Designing a minibinder against a DUF1488 family protein

The chemical problem at this site is that greasy and polar groups sit side by side. A binder has to cover exposed phenylalanines and an isoleucine while accommodating the hydroxyls, carboxylates and arginines between them. The target is a DUF1488 family protein from Duganella, possibly a single domain of it, and the binder has 92 residues. All structures and outcomes here are computed, and no experiment supports them.

Target sequence: MEQEHGVRNVNKSAFGDFIDFDLRVVDSWRQCRISGTALVMLGSPAKVSGLKAFELYEARIGQIAASLSTTRAGGGRLAIISSDI

Starting binder: DVEYYLSLSPKELAKLLAKDVEAAKELFIYFKRKAKEYPGNKEISILAIFAKLYLGDIIVLLESGEKGTEGRLRKVAKIAVSIAMKVEKKLN

Here is the predicted structure of the unmutated complex.
């Protein structure tokens, strides 16, 4: 069941290589952003990056974001960078 | 003002990038351009791509609004500057 870490509102940044998305957290949605470095690391086995890497690894990105959300207090957009992969 | 930023010592530039999103964005655009200017030189192009990518991490962290990002910012800024200086050394 892949929807256990619901992801929506996926938007590629016009400026940088990062992707914004919302993560379902119990009864609410947490704003998140994953960096280009993280997408390159996730997508390297399949030689994809950017939005293609996000689409291919969405479930894993959701799992990582959910794990980080339990240890990083709210008050901002959850930042996922290379060191989080 | 890319020329100004690149004139700073690595330590001074890393400190600036860890708190100044505008400087990070200006250098991001600069290295994005450099990654495309040398298609026959993979060493420069790859380094410029990674400089751009790590500058992107700085932008992500600075724009997040999360608390406690200072340590992560310092670490990523050092990496970004190390790569940026390697690119500049090969260009000059």
């Amino acid at each position: 069941m892949e929807q256990e870490h619901g992801v929506r509102n996926v938007n590629k940044s016009a400026f940088g290589d990062f992707i914004d998305f919302d993560l379902r957290v119990v009864d609410s949605w947490r704003q998140c952003r994953i960096s280009g470095t993280a997408l390159v690391m996730l997508g390297s086995p399949a030689k994809v990056s950017g939005l293609k890497a996000f689409e291919l690894y969405e479930a894993r990105i959701g799992q990582i974001a959910a794990s980080l959300s339990t240890t990083r207090a709210g008050g901002g957009r959850l930042a996922i960078i290379s060191s989080d992969i | 003002d890319v020329e100004y930023y690149l004139s700073l010592s690595p330590k001074e530039l890393a400190k600036l990038l860890a708190k100044d999103v505008e400087a990070a964005k200006e250098l991001f655009i600069y290295f994005k351009r450099k990654a495309k200017e040398y298609p026959g030189n993979k060493e420069i192009s790859i380094l410029a791509i990674f400089a751009k990518l790590y500058l992107g991490d700085i932008i992500v962290l600075l724009e997040s609004g999360e608390k406690g990002t200072e340590g992560r910012l310092r670490k990523v800024a050092k990496i970004a500057v190390s790569i940026a200086m390697k690119v500049e050394k090969k260009l000059n």

Each trial alters the best design so far, called the parent sequence. Replaced residues always belong to the binder, whose fourth helix makes most of the starting contacts.

The first trial changes Asp57 to Tyr. In the middle of helix 4, the aspartate hydrogen bonds to the target's Ser35, Thr37 and Ser82 and lies against Ile81. The calculation strongly disfavors the replacement and finds no reliable binding mode. A bulky ring probably cannot fit where a small carboxylate gathers hydroxyls around itself.

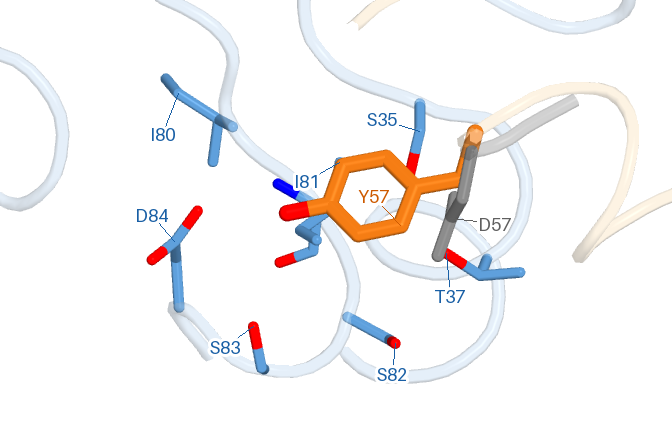
Asp57 to Tyr, overlaid on the parent's pose near target Ser35, Thr37, Ile81 and Ser82, with the old side chain gray, the new one orange and target residues blue. The close-ups each come from a single predicted structure, whose polar contacts are dashed; the text follows the consensus of the predictions, so the two can differ.

Next comes Arg72 to His, in helix 5, where the binder's arginine lies near the target's own Arg72, a like charge. Computed binding goes down. Histidine rests on the target's Ile81, but binder Asp57 loses its bond to Ser82 and Val60 leaves Ile81. Any relief from repulsion apparently fails to offset these shifts.

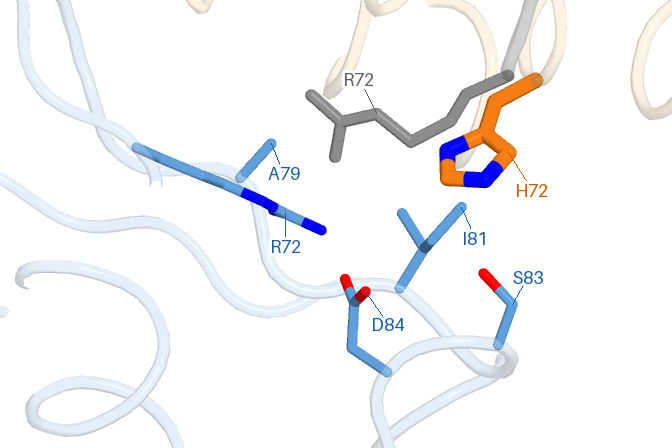
Binder Arg72 to His, with target Arg72, Ile81 and Asp84.

Trial 3 takes Glu66 to Gly. This loop residue pairs with the target's Arg30, lies along Arg77 and Leu78, and hydrogen bonds to the Ala79 backbone. Computed binding falls sharply. Glycine only brushes the target's Gly75, and a new salt bridge from binder Arg72 to target Asp84 does not compensate. The loop seems to need a side chain as an anchor.

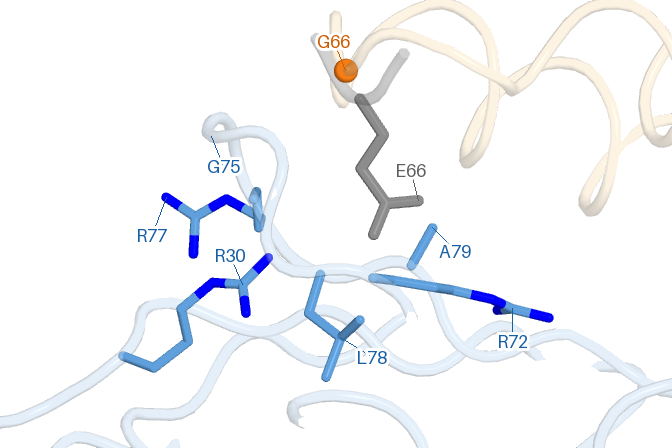
Glu66 to Gly, with target Arg30, Gly75, Arg77, Leu78 and Ala79.

Trial 4 combines Glu66 to Gly with Tyr54 to Phe, at a helix 4 position resting on the target's Thr37. The pair is disfavored, though less than the glycine alone. Phe54 stays on Thr37, binder Leu53 gains a backbone hydrogen bond to it, and Asp57 loses contact with it. The missing loop anchor probably remains the main cost.

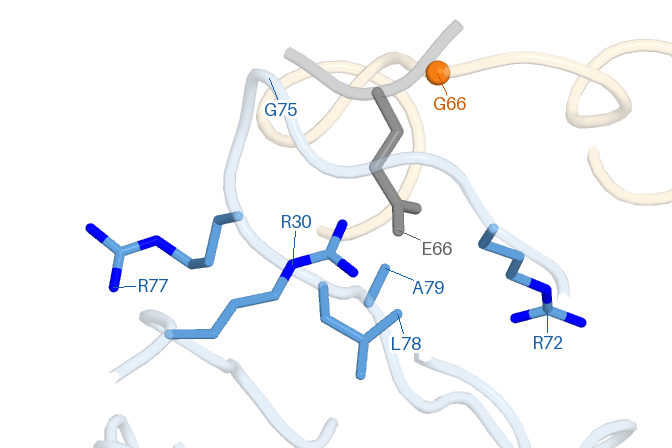
Glu66 to Gly in trial 4, with target Arg30, Arg77, Leu78 and Ala79.

Trial 5 changes Ile59 to Trp, Val60 to Ser and Glu66 to Arg. In helix 4, Ile59 covers the target's Phe15 and Phe18, and Val60 sits among Phe18, Arg33, Ser35, Ala79 and Ile81; Glu66 pairs with Arg30. The calculation heavily disfavors the set and cannot place the binder convincingly. Crowding, lost nonpolar surface and charge repulsion are all plausible causes.

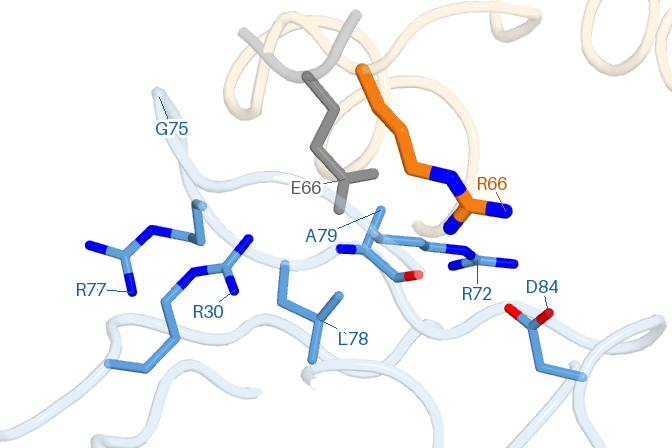
Glu66 to Arg, overlaid on the parent's pose near target Arg30, Arg72 and Arg77.

Trial 6 brings Phe28 to Trp, Ile49 to Tyr and Glu66 to Gln. Phe28, in helix 3, lies on the target's Phe15 and Gly16, Ile49 has no lasting contact, and Glu66 holds Arg30 and the Arg77 to Ala79 stretch. Computed binding goes up, and this becomes the parent sequence. Trp28 keeps the ring contacts and adds a hydrogen bond to the target's Asp17, while Tyr49 grazes Val40 and Ser49. Gln66 gives up the salt bridge but retains the packing and backbone bond, suggesting that its charge is dispensable. Binder Arg72 also pairs with target Asp84. No single replacement can be credited.

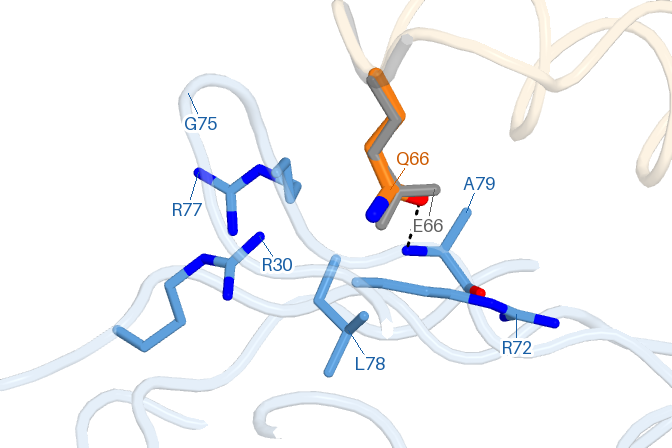
Glu66 to Gln, with target Arg30, Arg77, Leu78 and Ala79.

In trial 7 the replacements are Tyr54 to Asn, Leu61 to Ile and Arg72 to Lys. The old residues meet the target's Thr37, Ile81 and Asp84, respectively. Computed binding drops steeply. Ile61 and Lys72 keep those partners, but Asn54 loses Thr37, and binder Gln66 lets go of Arg77 and the Ala79 backbone. The short asparagine or the branched isoleucine may unsettle helix 4.

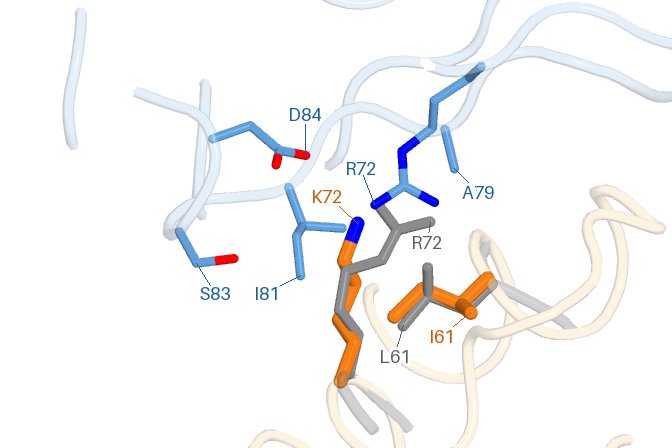
Binder Arg72 to Lys and Leu61 to Ile, with target Arg72, Ile81 and Asp84.

Trial 8 changes only Glu63 to Thr, near the end of helix 4, where the glutamate forms a salt bridge with the target's Arg33. The calculation favors it, and it is carried forward. Threonine hydrogen bonds to Arg33, while binder Leu53, Asp57 and Val60 pick up contacts with target Thr37, Ser82 and Ile81. The shorter side chain may let the helix settle more closely.

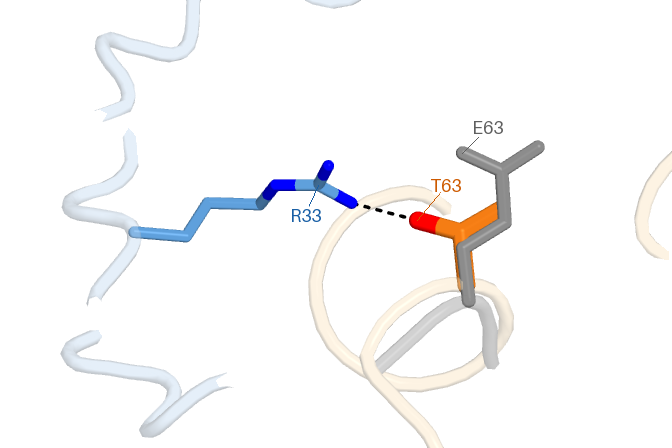
Glu63 to Thr, with target Arg33.

Trial 9 pairs Tyr49 to Lys with Arg72 to Lys. The tyrosine skims the target's Val40 and Ser49, and the arginine now reaches Ala79 and Ile81 as well as Asp84. Computed binding holds level, so the parent sequence stays. Lys49 finds no regular partner, and Lys72 keeps the Asp84 bridge. Position 49 looks peripheral, and either positive side chain seems adequate at 72.

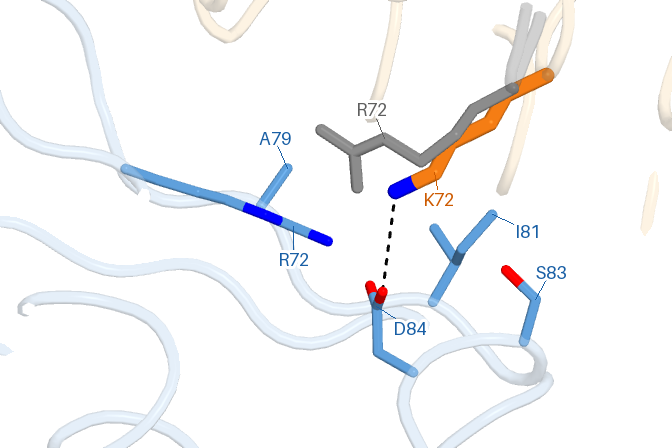
Binder Arg72 to Lys, with target Ala79, Ile81 and Asp84.

Trial 10 makes Phe50 to Tyr and Val60 to Ala, both in helix 4. Phe50 has no persistent contact, whereas Val60 is surrounded by the target's Phe18, Arg33, Ser35, Ala79 and Ile81. Computed binding rises, giving a new parent sequence. Tyr50 just reaches the target's Val40. Ala60 still touches Phe18, and its backbone now hydrogen bonds to Arg33, perhaps because the smaller side chain allows a closer approach.

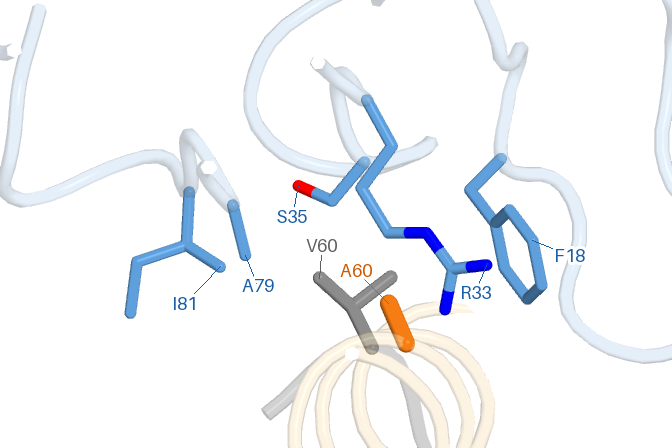
Val60 to Ala, with target Phe18, Arg33, Ser35, Ala79 and Ile81.

Trial 11 tests Tyr50 to Trp and Gln66 to Ser, starting from a light touch on the target's Val40 and a hold on Arg77 to Ala79. The calculation shows no real preference. Trp50 lies more fully on Val40, and Ser66 hydrogen bonds to the Arg77 backbone. Unlike glycine, serine can apparently still tether the loop, although a gain and a loss could be cancelling.

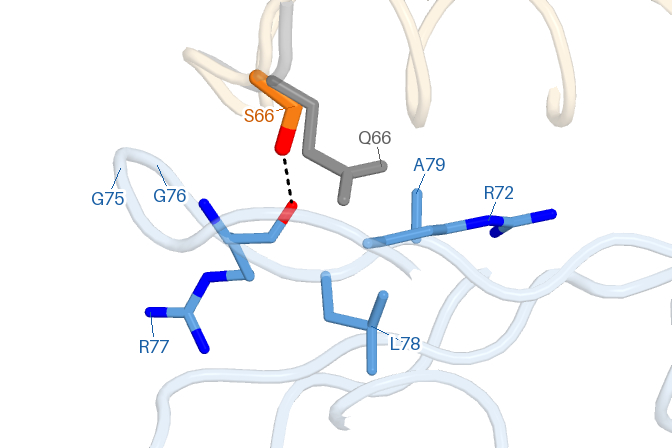
Gln66 to Ser, with target Arg77, Leu78 and Ala79.

Trial 12 returns Tyr50 to Phe, removing the hydroxyl from a ring that grazes the target's Val40. Computed binding is essentially unchanged, even though that contact fades. This points to Ala60 as the source of the gain in trial 10. The parent sequence keeps Tyr50.

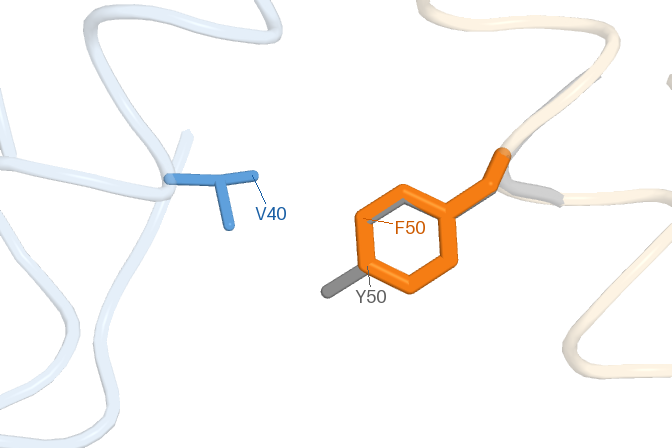
Tyr50 to Phe, with target Val40.

Trial 13 joins Ile29 to Gln, in helix 3 against the target's Phe15, with Arg72 to Lys, at the Asp84 bridge. The result is a tie with the parent sequence. Gln29 still lies on Phe15, and Lys72 keeps Asp84 and Ile81 while losing Ala79. Glutamine's methylene groups probably supply enough nonpolar surface.

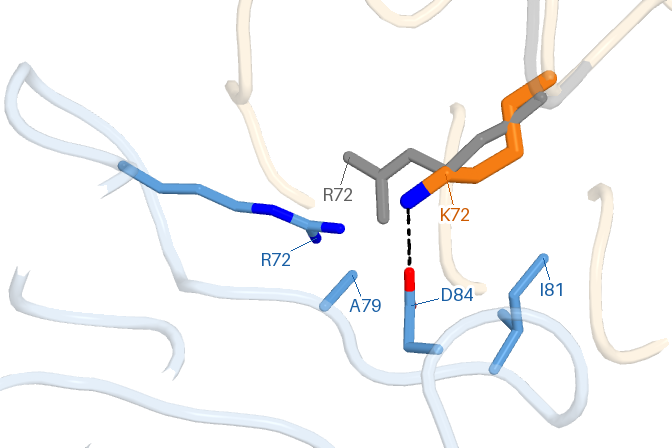
Binder Arg72 to Lys in trial 13, with target Arg72, Ala79, Ile81 and Asp84.

Trial 14 changes Asp57 to Val and Ala60 to Glu. Asp57 bonds to the target's Ser35 and Thr37, and Ala60 sits against Phe18 and Arg33. The pair is strongly disfavored, with no dependable arrangement of the complex. Valine cannot accept the hydrogen bonds, and glutamate brings length and charge into a tight spot, so either could be responsible.

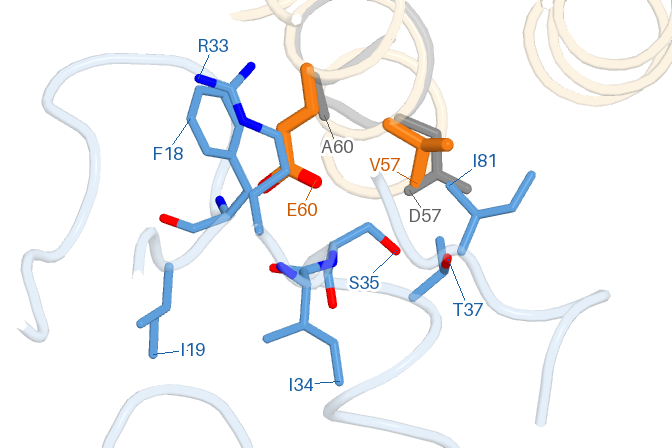
Asp57 to Val and Ala60 to Glu, overlaid on the parent's pose near target Phe18, Arg33, Ser35 and Thr37.

Trial 15 makes Leu53 to His and Thr63 to Lys. The leucine, in helix 4, covers the target's Asp17, Gly36 and Val40, and the threonine bonds to Arg33. Computed binding declines. His53 hydrogen bonds to Asp17 but leaves Val40, and Lys63 bonds to Arg33 through its backbone. Lost nonpolar packing, or a positive charge beside the arginine, may explain the drop.

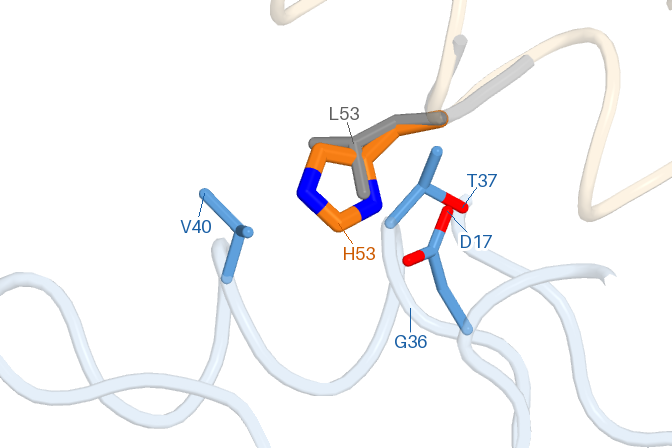
Leu53 to His, with target Asp17, Gly36 and Val40.

Trial 16 is Lys52 to Arg, at the helix 4 salt bridge with the target's Asp17. Computed binding stays about where it was. Arginine forms the same bridge, so the charge seems to matter more than the shape of the group carrying it.

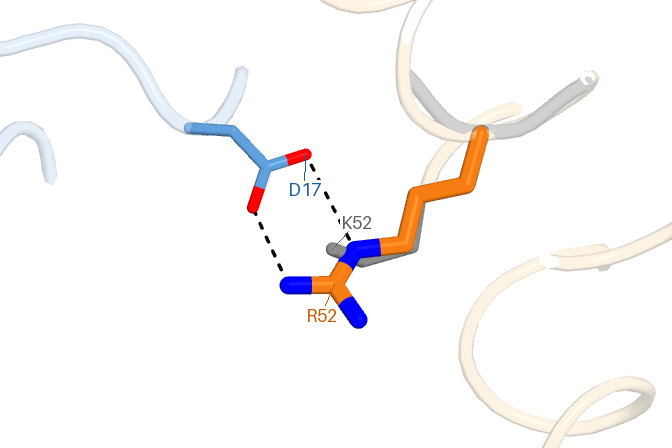
Lys52 to Arg, with target Asp17.

Trial 17 takes Tyr54 to Met, where the ring rests on the target's Thr37. The calculation is indifferent. Methionine touches Thr37 only lightly, which suggests that an aromatic ring is not essential here.

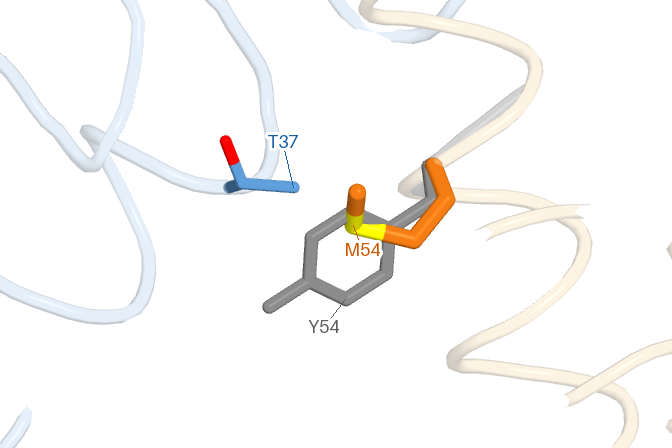
Tyr54 to Met, with target Thr37.

Trial 18 combines Trp28 to Gln, Thr63 to Tyr and Gly65 to His. Trp28 covers the target's Phe15 to Asp17, Thr63 bonds to Arg33, and Gly65, in the loop, skims Gly75 and Gly76. Computed binding goes far down. Gln28 hydrogen bonds to Gly16 and Asp17 but no longer covers Phe15, Tyr63 scarcely meets Arg33, and His65 adds nothing new. Binder Ile59 also leaves target Phe18. Uncovering the phenylalanines is a likely cost, though the replacements cannot be separated.

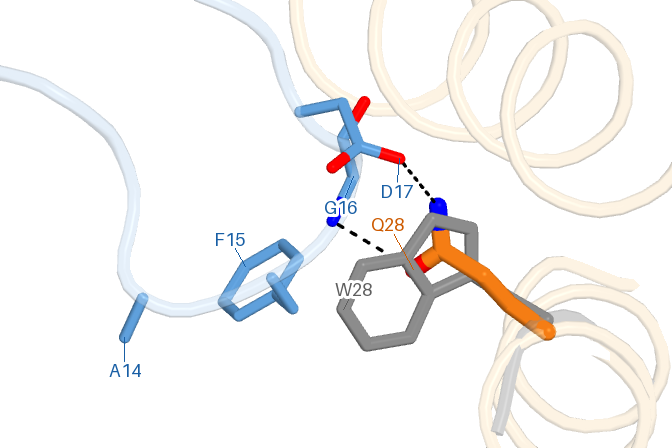
Trp28 to Gln, with target Phe15, Gly16 and Asp17.

Trial 19 changes Ile29 to Val, Leu53 to Pro and Arg72 to Thr. The old side chains meet, in turn, the target's Phe15, the patch around Gly36 and Val40, and the region from Ala79 to Asp84. The calculation disfavors this by a wide margin. Val29 keeps Phe15, but Pro53 merely grazes Asp17 and Thr37, and Thr72 loses the salt bridge. Proline probably also distorts the main binding helix.

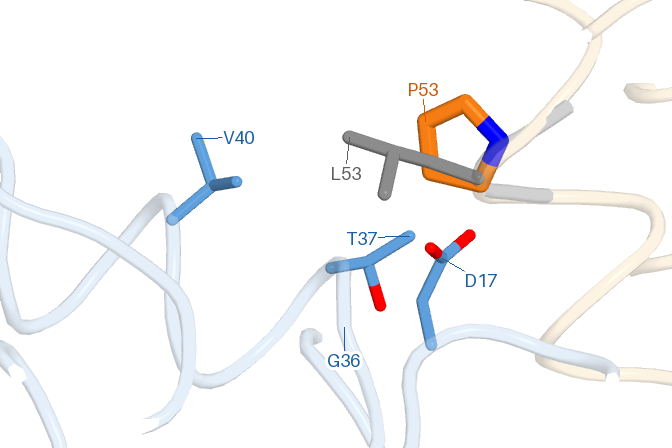
Leu53 to Pro, with target Asp17, Gly36, Thr37 and Val40.

The best design overall comes from trial 10, and carries Trp28, Tyr49, Tyr50, Ala60, Thr63 and Gln66. Its predicted binding is far better than that of the starting binder, and its interface is modelled with confidence.

Final binder: DVEYYLSLSPKELAKLLAKDVEAAKELWIYFKRKAKEYPGNKEISILAYYAKLYLGDIIALLTSGQKGTEGRLRKVAKIAVSIAMKVEKKLN

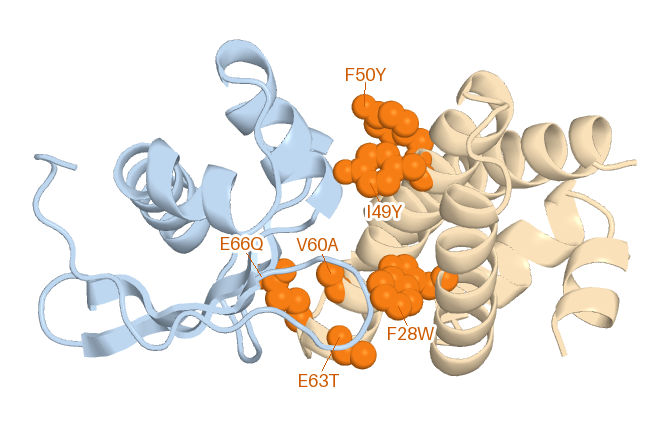
The final complex, with the target pale blue, the binder pale orange and side chains that differ from the start as orange spheres.

For this target, the predictions favor an intact helix with compact side chains at its closest approach: Asp57 for the target's Ser35 and Thr37 hydroxyls, Ala60 against Phe18, and Thr63 beside Arg33. Around them they favor nonpolar cover, with binder Trp28 and Ile59 over the Phe15 to Phe18 loop, Leu53 on Gly36 and Val40, and Leu61 on Ile81, although these positions are only varied in combination.

At the edges, the favored designs have a positive residue at binder position 52 for the target's Asp17, another at 72 for Asp84, and a side chain at 66 that can hydrogen bond to the target's backbone. Binder positions 29, 49 and 50 appear forgiving, and 54 accepts methionine. The predictions argue against losing Asp57, or placing glycine at 66 or histidine at 72. Less directly, they also warn against charge at 60, long or bulky residues at 63, and proline within helix 4.